Client: What stands out on this target's surface, and what are we starting from?

Consultant: A lysine does. It sits at the edge of a greasy patch, so a binder has to satisfy a positive charge and cover nonpolar side chains at the same time. The target is the autoproteolytic subunit of the translesion, error-prone DNA polymerase V from Dyadobacter, and the binder is a nanobody. Structures and outcomes alike are computed, not measured: each verdict is a prediction resting on how a modelled interface scores, and whether any of these designs really binds is unknown.

Target sequence: MELESTINSRSLEIISCMNMQFEFYLPYFEGLKAGFPSPAADFIDVNIDLVKELIKNPSSTFLGKVKGDSMQDVGICDGDILIIDKSLEFENNCIAVAHINGEFTVKRIRKDKNSLWLVPANEKYSSVRIAVNDEFAIWGIVVKIIKDAKNVRIN

Starting nanobody: QVQLQESGGGLVQAGGSLTLSCAVSGLPISYNLLGWFRQAPGKEREFVAAILRWTGITYYTDSVKGRFTISRDNAKNTVFLQMNSLKPEDTAVYYCAAGEYRPGKPPEPPEEYNYWGQGTQVTVSS

The predicted pose of the binder on its target:
Amino acid sequence: MELESTINSRSLEIISCMNMQFEFYLPYFEGLKAGFPSPAADFIDVNIDLVKELIKNPSSTFLGKVKGDSMQDVGICDGDILIIDKSLEFENNCIAVAHINGEFTVKRIRKDKNSLWLVPANEKYSSVRIAVNDEFAIWGIVVKIIKDAKNVRIN
Amino acid sequence: QVQLQESGGGLVQAGGSLTLSCAVSGLPISYNLLGWFRQAPGKEREFVAAILRWTGITYYTDSVKGRFTISRDNAKNTVFLQMNSLKPEDTAVYYCAAGEYRPGKPPEPPEEYNYWGQGTQVTVSS
């Protein structure tokens, strides 16, 4: 299937998952541990449908490719793929995709008594308080981060 | 599941005041537009007011400006419509609604709203 909607901004490229129906079963190793090896035969007893495992609400779920480093301290780095769900309810301190003044961005959303903040996870950037006259909407919540393992940051 | 529940309707004399409430639960995060519509007998449902969920920017139809105030209680997920200086022509069923606000799209068309309450009757007597 090849028809997809794309939103492209300075911080994020968004692609729709609507109308995706895939059955893609993969062997699943439950309980793998980092460090010393465990017997693999004890863990290979199920297959999972990758799409169903990753995407719970396909009609409201989008992929986003991250541009930039403002969220690197929570493990969201340039080039990562985000799974974004527009159907979830707001929870304070969620990592979300928001629209502000013509641009989409990925930030932690912090709500105080009277204020809403876009909070980066990188000391190079400052939190931004949402002003009364800002064109602002919370677009969706980040539910998964997909990284190319060769690009995982060391230390 | 999304629920919009209106309350506060009733009978009031012309010149009087009434406050409508809409309790909102289960609303998806992308639904940033909250509004009030009304429908008088034999007429089309018409826009009254809207508020953006997070910034509080408000919109009003011309016939209610200066008399009605839309507001939101962030702590209780409740939208209010304060109606002052009521006139008999304000008599209608009032509906609470929620929609996905998209930048550049006007909030007046009912097509912008995907969730609707069941309505509450407001009757303004002479």
């Amino acid at each position: 299937m090849e028809l997809e909607s794309t939103i492209n901004s300075r911080s994020l490229e968004i692609i729709s998952c609507m109308n995706m129906q895939f059955e893609f079963y993969l062997p699943y190793f439950e309980g793998l541990k980092a460090g010393f090896p465990s017997p693999a035969a004890d863990f290979i007893d199920v297959n999972i449908d990758l799409v169903k495992e990753l995407i719970k609400n396909p009609s409201s779920t989008f992929l986003g490719k991250v541009k930039g480093d403002s969220m690197q301290d929570v493990g969201i780095c340039d080039g990562d793929i985000l799974i974004i769900d527009k159907s979830l309810e707001f929870e304070n301190n969620c990592i979300a995709v928001a629209h502000i003044n013509g641009e989409f961005t990925v930030k932690r959303i912090r709500k105080d008594k009277n204020s809403l903040w876009l909070v980066p996870a990188n000391e190079k950037y400052s939190s931004v308080r949402i002003a009364v006259n800002d064109e602002f909407a919370i677009w969706g919540i980040v539910v998964k981060i997909i990284k190319d393992a060769k690009n995982v940051r060391i230390n | 599941q999304v629920q919009l529940q209106e309350s506060g309707g009733g009978l009031v004399q012309a010149g009087g005041s009434l406050t409508l409430s809409c309790a909102v639960s289960g609303l998806p995060i992308s639904y940033n537009l909250l509004g009030w519509f009304r429908q008088a007998p034999g007429k089309e449902r018409e826009f009254v007011a809207a508020i953006l969920r997070w910034t509080g920017i408000t919109y009003y139809t011309d016939s209610v400006k200066g008399r009605f105030t839309i507001s939101r209680d962030n702590a209780k997920n409740t939208v209010f419509l304060q109606m002052n200086s009521l006139k008999p022509e304000d008599t209608a069923v009032y509906y609470c609604a929620a929609g996905e606000y998209r930048p550049g799209k006007p909030p007046e068309p009912p097509e912008e709203y995907n969730y609707w309450g069941q309505g509450t009757q407001v009757t303004v007597s002479s």

Residues are counted straight along each chain, not by an antibody scheme. The lysine is the target's Lys86. Near it lie Phe90, Leu116, Phe136 and Ile138, which are nonpolar, and the acidic Glu89, Asp134 and Glu135. The binder reaches this site with all three of its variable loops, CDR1, CDR2 and CDR3.

Client: Start in CDR2 with T55I. What does Thr55 do, and what happens with isoleucine?

Consultant: In the starting design, the binder's Thr55 rests against the target's Phe136. The T55I variant is strongly disfavored by the calculation, so the starting design remains the incumbent. No trustworthy placement emerges for Ile55, so there are no new contacts to read. Isoleucine is larger than threonine, and the likely problem is room beside Phe136.

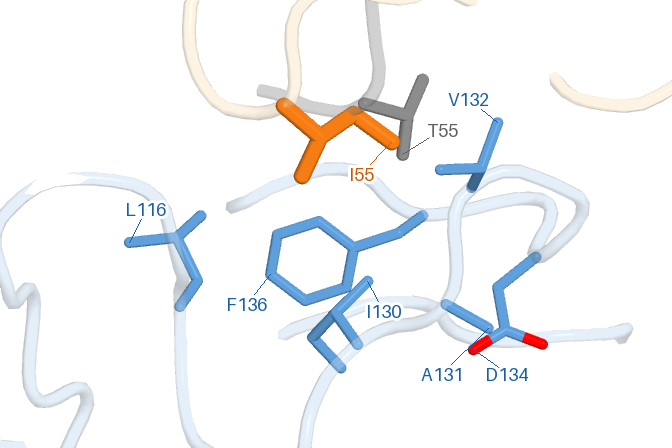
T55I in close-up, with the old side chain gray, the new one orange and the target's residues, including Val132, Asp134 and Phe136, in blue. Throughout, dashed lines are the polar contacts of just the one model drawn; some don't hold up in repeat predictions, and the text doesn't count them.

Client: Now CDR1, where G26H replaces a residue with no side chain. Does Gly26 touch anything?

Consultant: Very little; it only grazes the target's Glu89. With histidine there, the modelled interface improves plainly, and G26H becomes the incumbent. His26 forms a hydrogen bond to Glu89 and lies against it. A polar ring that can pair with an acidic side chain, where there was almost no contact before, probably accounts for the gain.

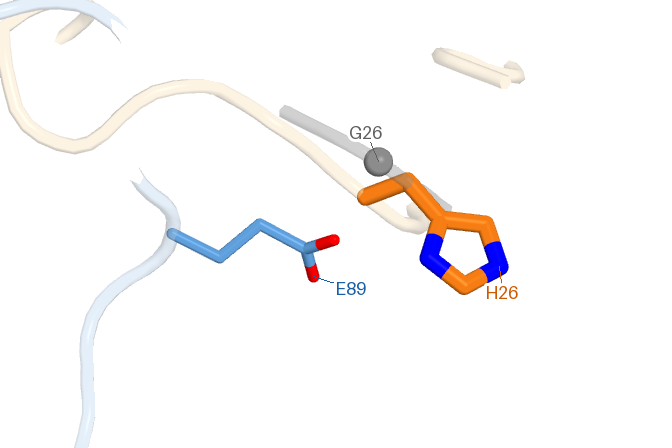
G26H in close-up, with the target's Glu89.

Client: Still in CDR1, consider N32K on that incumbent. What is Asn32's job?

Consultant: The binder's Asn32 packs against the target's Ala137, and its side chain hydrogen-bonds to the backbone of Ile138. The N32K substitution is predicted to be strongly deleterious, and the G26H design stays the incumbent. The model offers no reliable position for Lys32. A longer, charged side chain is probably a poor replacement for a compact, neutral one here.

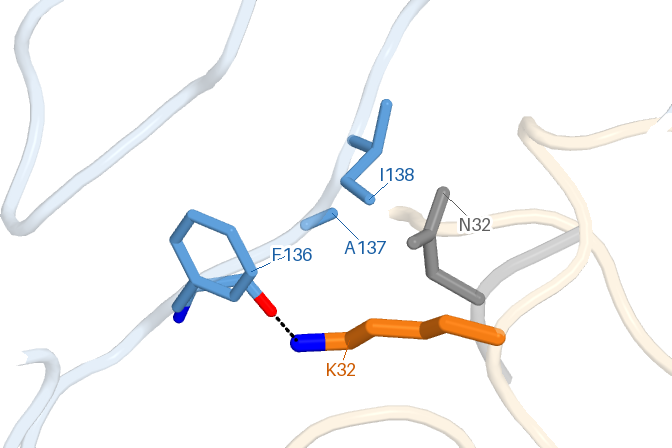
N32K in close-up, with the target's Phe136, Ala137 and Ile138.

Client: Over to CDR3 and the lysine you began with. What does Glu100 do, and how does E100F fare?

Consultant: Glu100 makes a salt bridge with the target's Lys86. With phenylalanine in its place, the modelled interaction gets weaker, by a plain margin, and the incumbent is kept. Phe100 packs on the target's Trp139 instead. That aromatic contact apparently doesn't repay the loss of a negative charge next to Lys86.

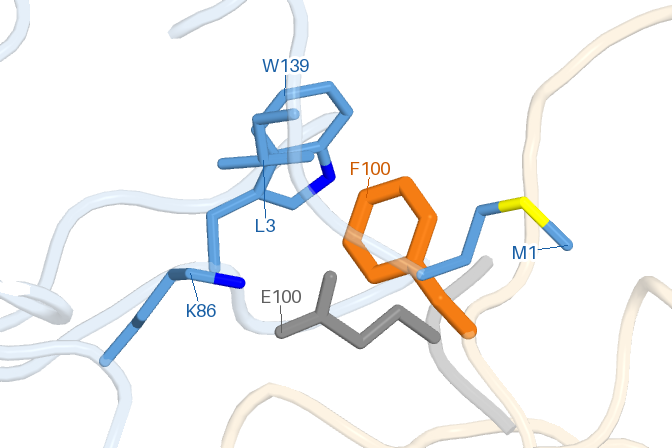
E100F in close-up, with the target's Lys86 and Trp139.

Client: Ile29 in CDR1 looks buried. What does it touch, and what does I29Y do?

Consultant: It touches a great deal: the target's Lys86, Leu88, Phe90, Ile138, Gly140 and Ile141. Its backbone also hydrogen-bonds to the backbone of Leu88. The calculation disfavors I29Y heavily, and the incumbent is unchanged. No believable pose comes out for Tyr29. The ring is bulkier than isoleucine and carries a polar hydroxyl, which probably suits this nonpolar spot badly.

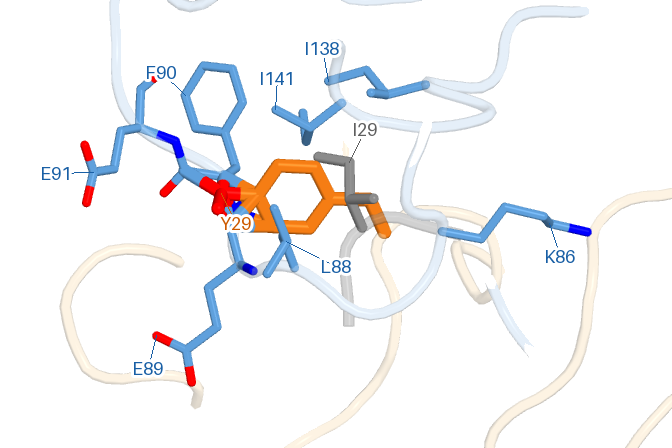
I29Y in close-up, with the target's Lys86, Leu88, Phe90, Ile138 and Ile141.

Client: Back to position 55, this time with T55V. What would be given up?

Consultant: In the incumbent, Thr55 packs on the target's Phe136 and also hydrogen-bonds to the backbone of Asp134. The T55V variant is predicted to be beneficial, a plain gain, and the incumbent now carries G26H + T55V. Val55 loses the hydrogen bond but packs on both Val132 and Phe136. Valine is about the size of threonine and fully nonpolar, which probably suits these two neighbors.

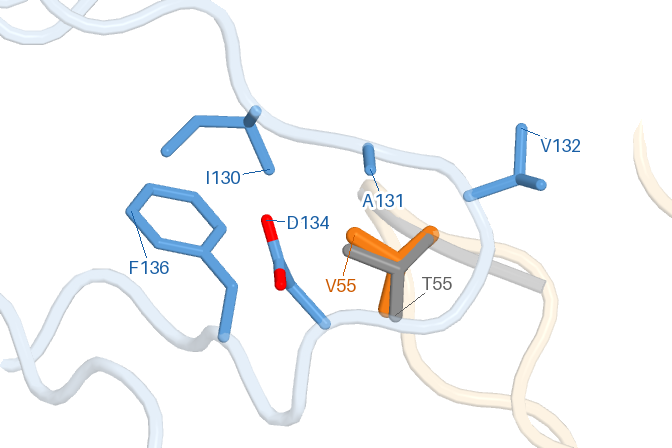
T55V in close-up, with the target's Val132, Asp134 and Phe136.

Client: Does the new background change the answer for N32K?

Consultant: Asn32 has the same role as before, packing on the target's Ala137 and hydrogen-bonding through its side chain to the backbone of Ile138. N32K is again strongly disfavored, and the incumbent stands. Lys32 still has no dependable placement. The same inference holds: length and charge seem unwelcome, and Val55 doesn't alter that.

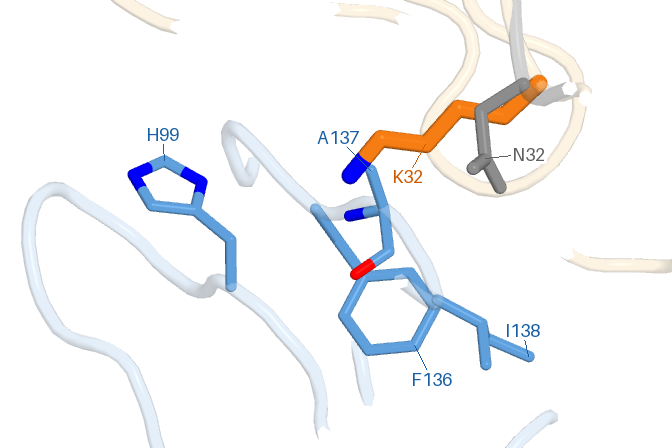
N32K laid onto the earlier design's pose, with the target's His99, Phe136, Ala137 and Ile138.

Client: Then take the charge away. What about N32L?

Consultant: The contacts at stake are the same two, with Ala137 and the backbone of Ile138. The modelled interface deteriorates severely with leucine, so the incumbent holds. The model can't settle Leu32 with any confidence. Leucine is close to asparagine in size but can't form a side-chain hydrogen bond, so the missing polar group is the likely weakness.

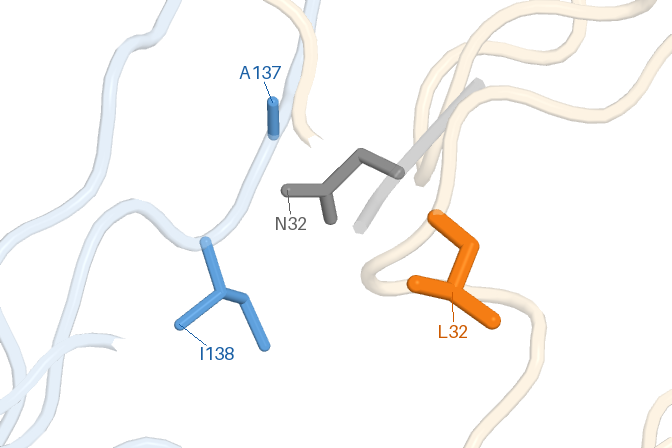
N32L laid onto the earlier design's pose, with the target's Ala137 and Ile138.

Client: I29L seems a much gentler substitution than tyrosine. Is it?

Consultant: Chemically, yes: both residues are nonpolar and equal in size, differing only in where the chain branches. Ile29 is still packed among Lys86, Leu88, Phe90, Ile138, Gly140 and Ile141 of the target, with its backbone bonded to that of Leu88. Even so, I29L is predicted to be strongly deleterious, and the incumbent remains. Leu29 gets no convincing pose. Side-chain shape may matter here, but the contacts don't show why the penalty is so large.

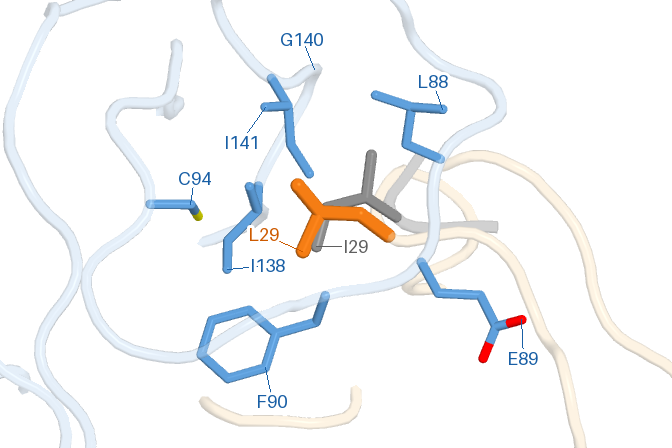
I29L laid onto the earlier design's pose, with the target's Leu88, Phe90, Ile138, Gly140 and Ile141.

Client: At position 100, E100D keeps the charge on a shorter side chain. What follows?

Consultant: Glu100 holds its salt bridge with the target's Lys86 in the incumbent. E100D is predicted to be neutral, about level with the incumbent, so the substitution isn't carried forward. Asp100 makes the same salt bridge. The negative charge seems to count for more than the exact length of the side chain.

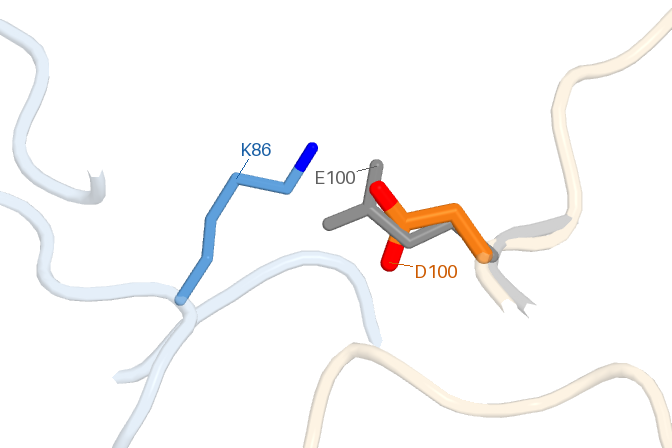
E100D in close-up, with the target's Lys86.

Client: Try histidine at position 32, then. N32H is polar and can hydrogen-bond.

Consultant: It would have to replace Asn32's packing on the target's Ala137 and its side-chain hydrogen bond to the backbone of Ile138. The calculation comes down hard against N32H, leaving the incumbent in place. His32 isn't placed with any certainty. Since histidine is polar too, hydrogen-bonding ability alone appears insufficient; its larger ring may be the difficulty.

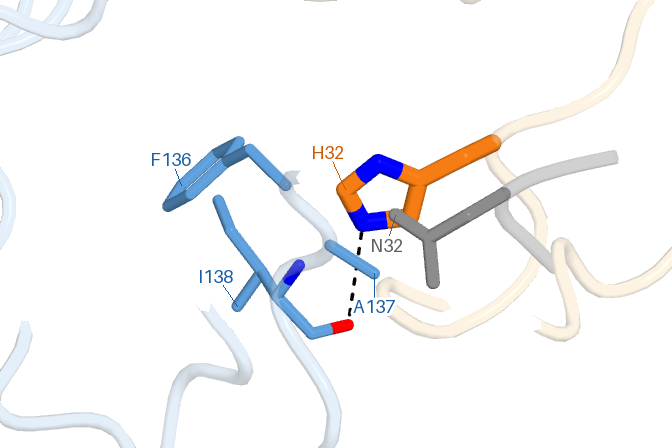
N32H in close-up, with the target's Phe136, Ala137 and Ile138.

Client: Next to Glu100 is Tyr101. What does it contribute, and what does Y101R do?

Consultant: The binder's Tyr101 hydrogen-bonds to the target's Glu135 and packs on Glu135 and Ala137. With arginine, the modelled interaction gets much weaker, and the incumbent is retained. There is no credible pose for Arg101. A positive charge near an acidic Glu135 might be expected to help, so charge doesn't explain this result. Losing the aromatic ring is a possible cause, no more than that.

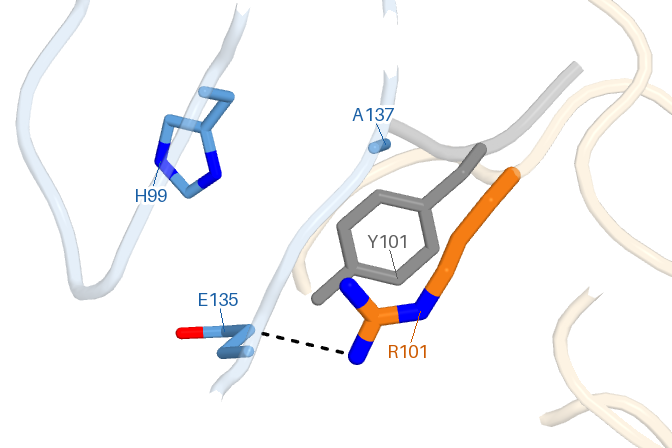
Y101R in close-up, with the target's His99, Glu135 and Ala137.

Client: Trp54 is the largest side chain in CDR2. What does it cover, and how does W54Q do?

Consultant: It covers the heart of the greasy patch: the target's Phe90, Leu116, Phe136 and Ile138. W54Q is predicted to be strongly deleterious, and the incumbent doesn't change. The model has no firm position for Gln54. Glutamine is smaller, polar and not aromatic, so it probably can't replace tryptophan's broad nonpolar surface.

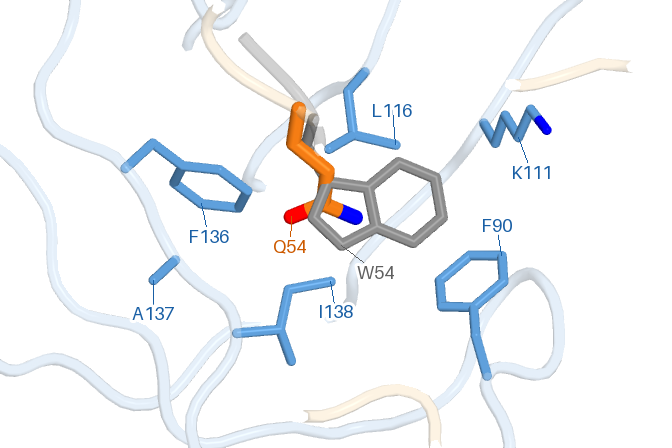
W54Q laid onto the earlier design's pose, with the target's Phe90, Leu116, Phe136 and Ile138.

Client: With valine now at position 55, what does V55I do?

Consultant: Val55 packs on the target's Val132 and Phe136. Adding one more carbon makes the modelled interface deteriorate sharply, and valine stays in the incumbent. Ile55 keeps Phe136 but loses Val132. Nearby, Gly56 loses its backbone-to-backbone hydrogen bond with Val132, and Ile57 no longer packs on Asn133. The extra bulk probably disturbs this stretch of CDR2, in line with T55I.

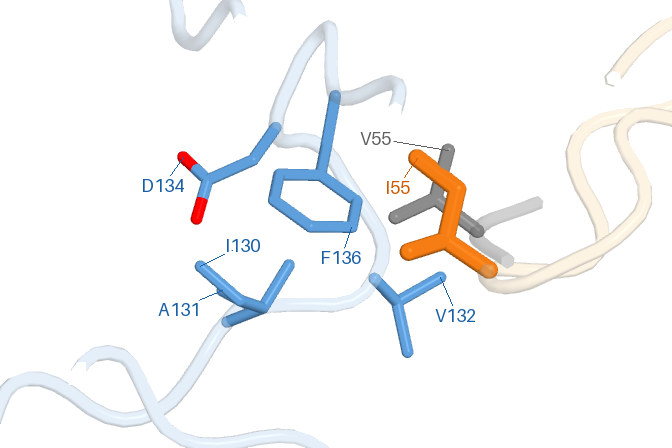
V55I in close-up, with the target's Val132, Asp134 and Phe136.

Client: Ser30 also sits by the lysine. What does it do there, and what of S30R?

Consultant: Ser30 packs on the target's Lys86 and bonds to that residue's backbone twice, once through its own backbone and once through its side chain. S30R is strongly disfavored by the calculation, and the incumbent is untouched. Arg30 can't be positioned reliably. Putting a large positive side chain beside a lysine invites repulsion, which is the likeliest reason.

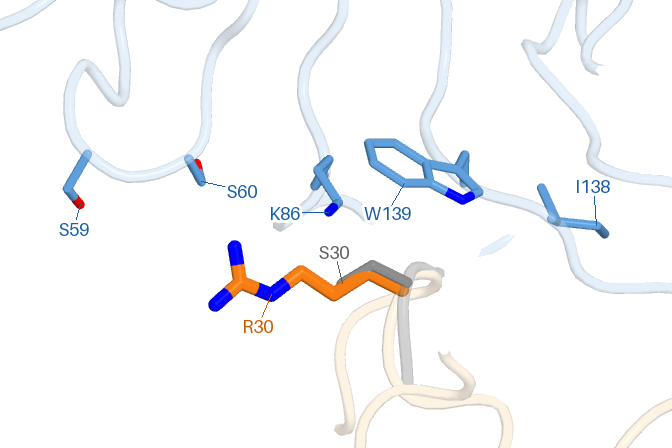
S30R in close-up, with the target's Ser59, Ser60, Lys86, Ile138 and Trp139.

Client: P103R brings an arginine into CDR3. What does Pro103 touch?

Consultant: Pro103 packs on the target's His99. The P103R variant comes out plainly worse in the prediction, so proline is kept. Yet Arg103 still packs on His99, adds contact with Gly102 and Glu135, and forms a salt bridge with Glu135. On contacts alone it should look better, so they don't explain the result. Arginine's greater flexibility may carry a cost, but that is a guess.

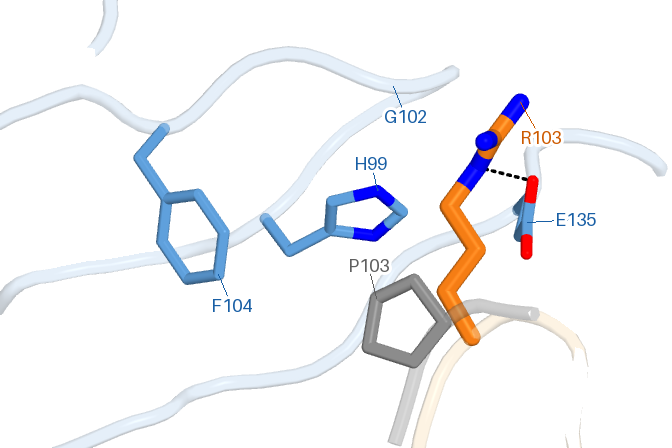
P103R in close-up, with the target's His99, Gly102 and Glu135.

Client: Gly56 has only its backbone to offer. What does G56L do?

Consultant: That backbone hydrogen-bonds to the backbone of the target's Val132. G56L is favored by the calculation, a plain improvement, and the incumbent becomes G26H + T55V + G56L. Leu56 keeps the backbone bond and also packs on Val132. A nonpolar side chain meeting a nonpolar neighbor is the probable source of the gain.

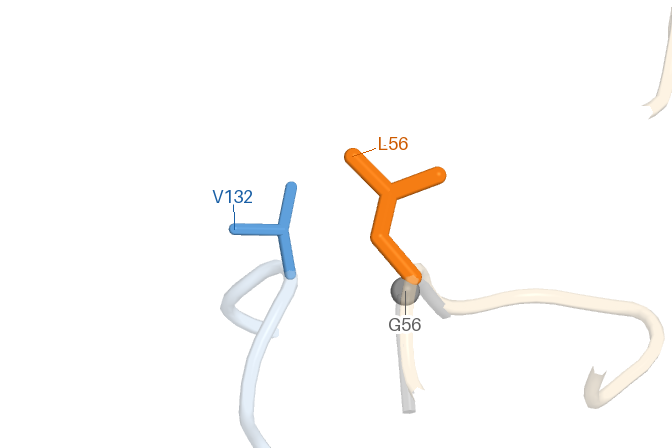
G56L in close-up, with the target's Val132.

Client: And I29Y on this newest incumbent?

Consultant: Ile29 has kept its whole set of contacts, from Lys86, Leu88 and Phe90 to Ile138, Gly140 and Ile141, along with the backbone bond to Leu88. I29Y is once more predicted to be strongly deleterious, and the incumbent stays. Tyr29 again finds no secure placement. Its bulk and hydroxyl remain the plausible objection, and the changes in CDR2 don't relieve it.

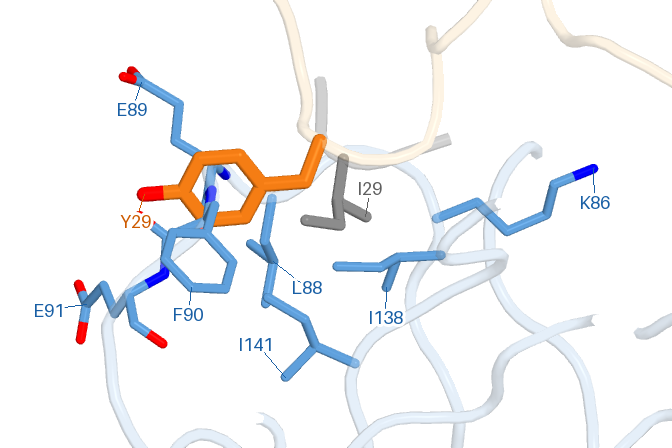
I29Y laid onto the earlier design's pose, with the target's Lys86, Leu88, Phe90, Ile138 and Ile141.

Client: So which design comes out best overall?

Consultant: The one carrying G26H + T55V + G56L. It is predicted to be far better than the starting nanobody, and its modelled interface is a confident one.

Best design: QVQLQESGGGLVQAGGSLTLSCAVSHLPISYNLLGWFRQAPGKEREFVAAILRWVLITYYTDSVKGRFTISRDNAKNTVFLQMNSLKPEDTAVYYCAAGEYRPGKPPEPPEEYNYWGQGTQVTVSS

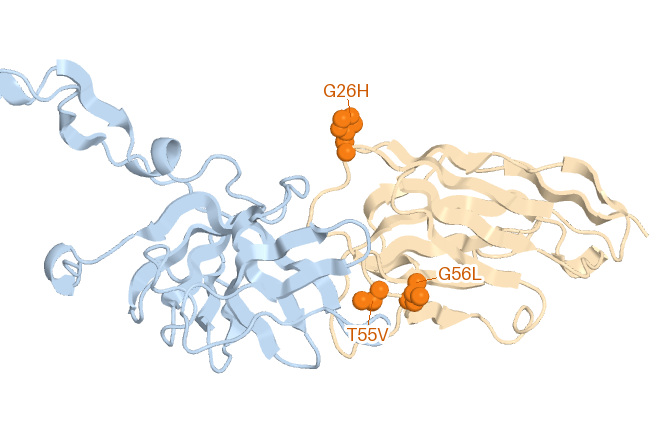
The whole final complex, with the target pale blue, the binder pale orange and the side chains that differ from the start shown as orange spheres.

Client: What, then, does this target want from a binder?

Consultant: The predictions favor a nonpolar core with polar contacts around it. In the core, keep isoleucine at 29 and tryptophan at 54, which together cover the target's Phe90 and Ile138. Tyrosine and leucine both fail at 29, and glutamine fails at 54.

Beside that core, position 55 wants a small nonpolar side chain. Valine is favored over threonine, while isoleucine does badly from either starting point. At 56, leucine adds packing on the target's Val132 and keeps the backbone bond.

Around Lys86, the predictions favor a negative charge at 100, where glutamate and aspartate come out about equal and phenylalanine is worse. They also favor a small polar serine at 30, and disfavor arginine there. At 26, histidine gains a partner in Glu89; no other replacement is tried, so it may not be the only good choice.

Position 32 wants asparagine. Lysine, leucine and histidine all fail, which suggests that being compact and able to hydrogen-bond matter together. Keep tyrosine at 101 and proline at 103 as well, though the reasons are less clear. Arginine is disfavored at both despite the acidic Glu135 nearby, so an attractive charge pairing isn't enough to justify a substitution. Pro28, against the target's Ser87, and Ile57, against Asn133 and Glu135, also belong to the final interface, but no substitution tests them.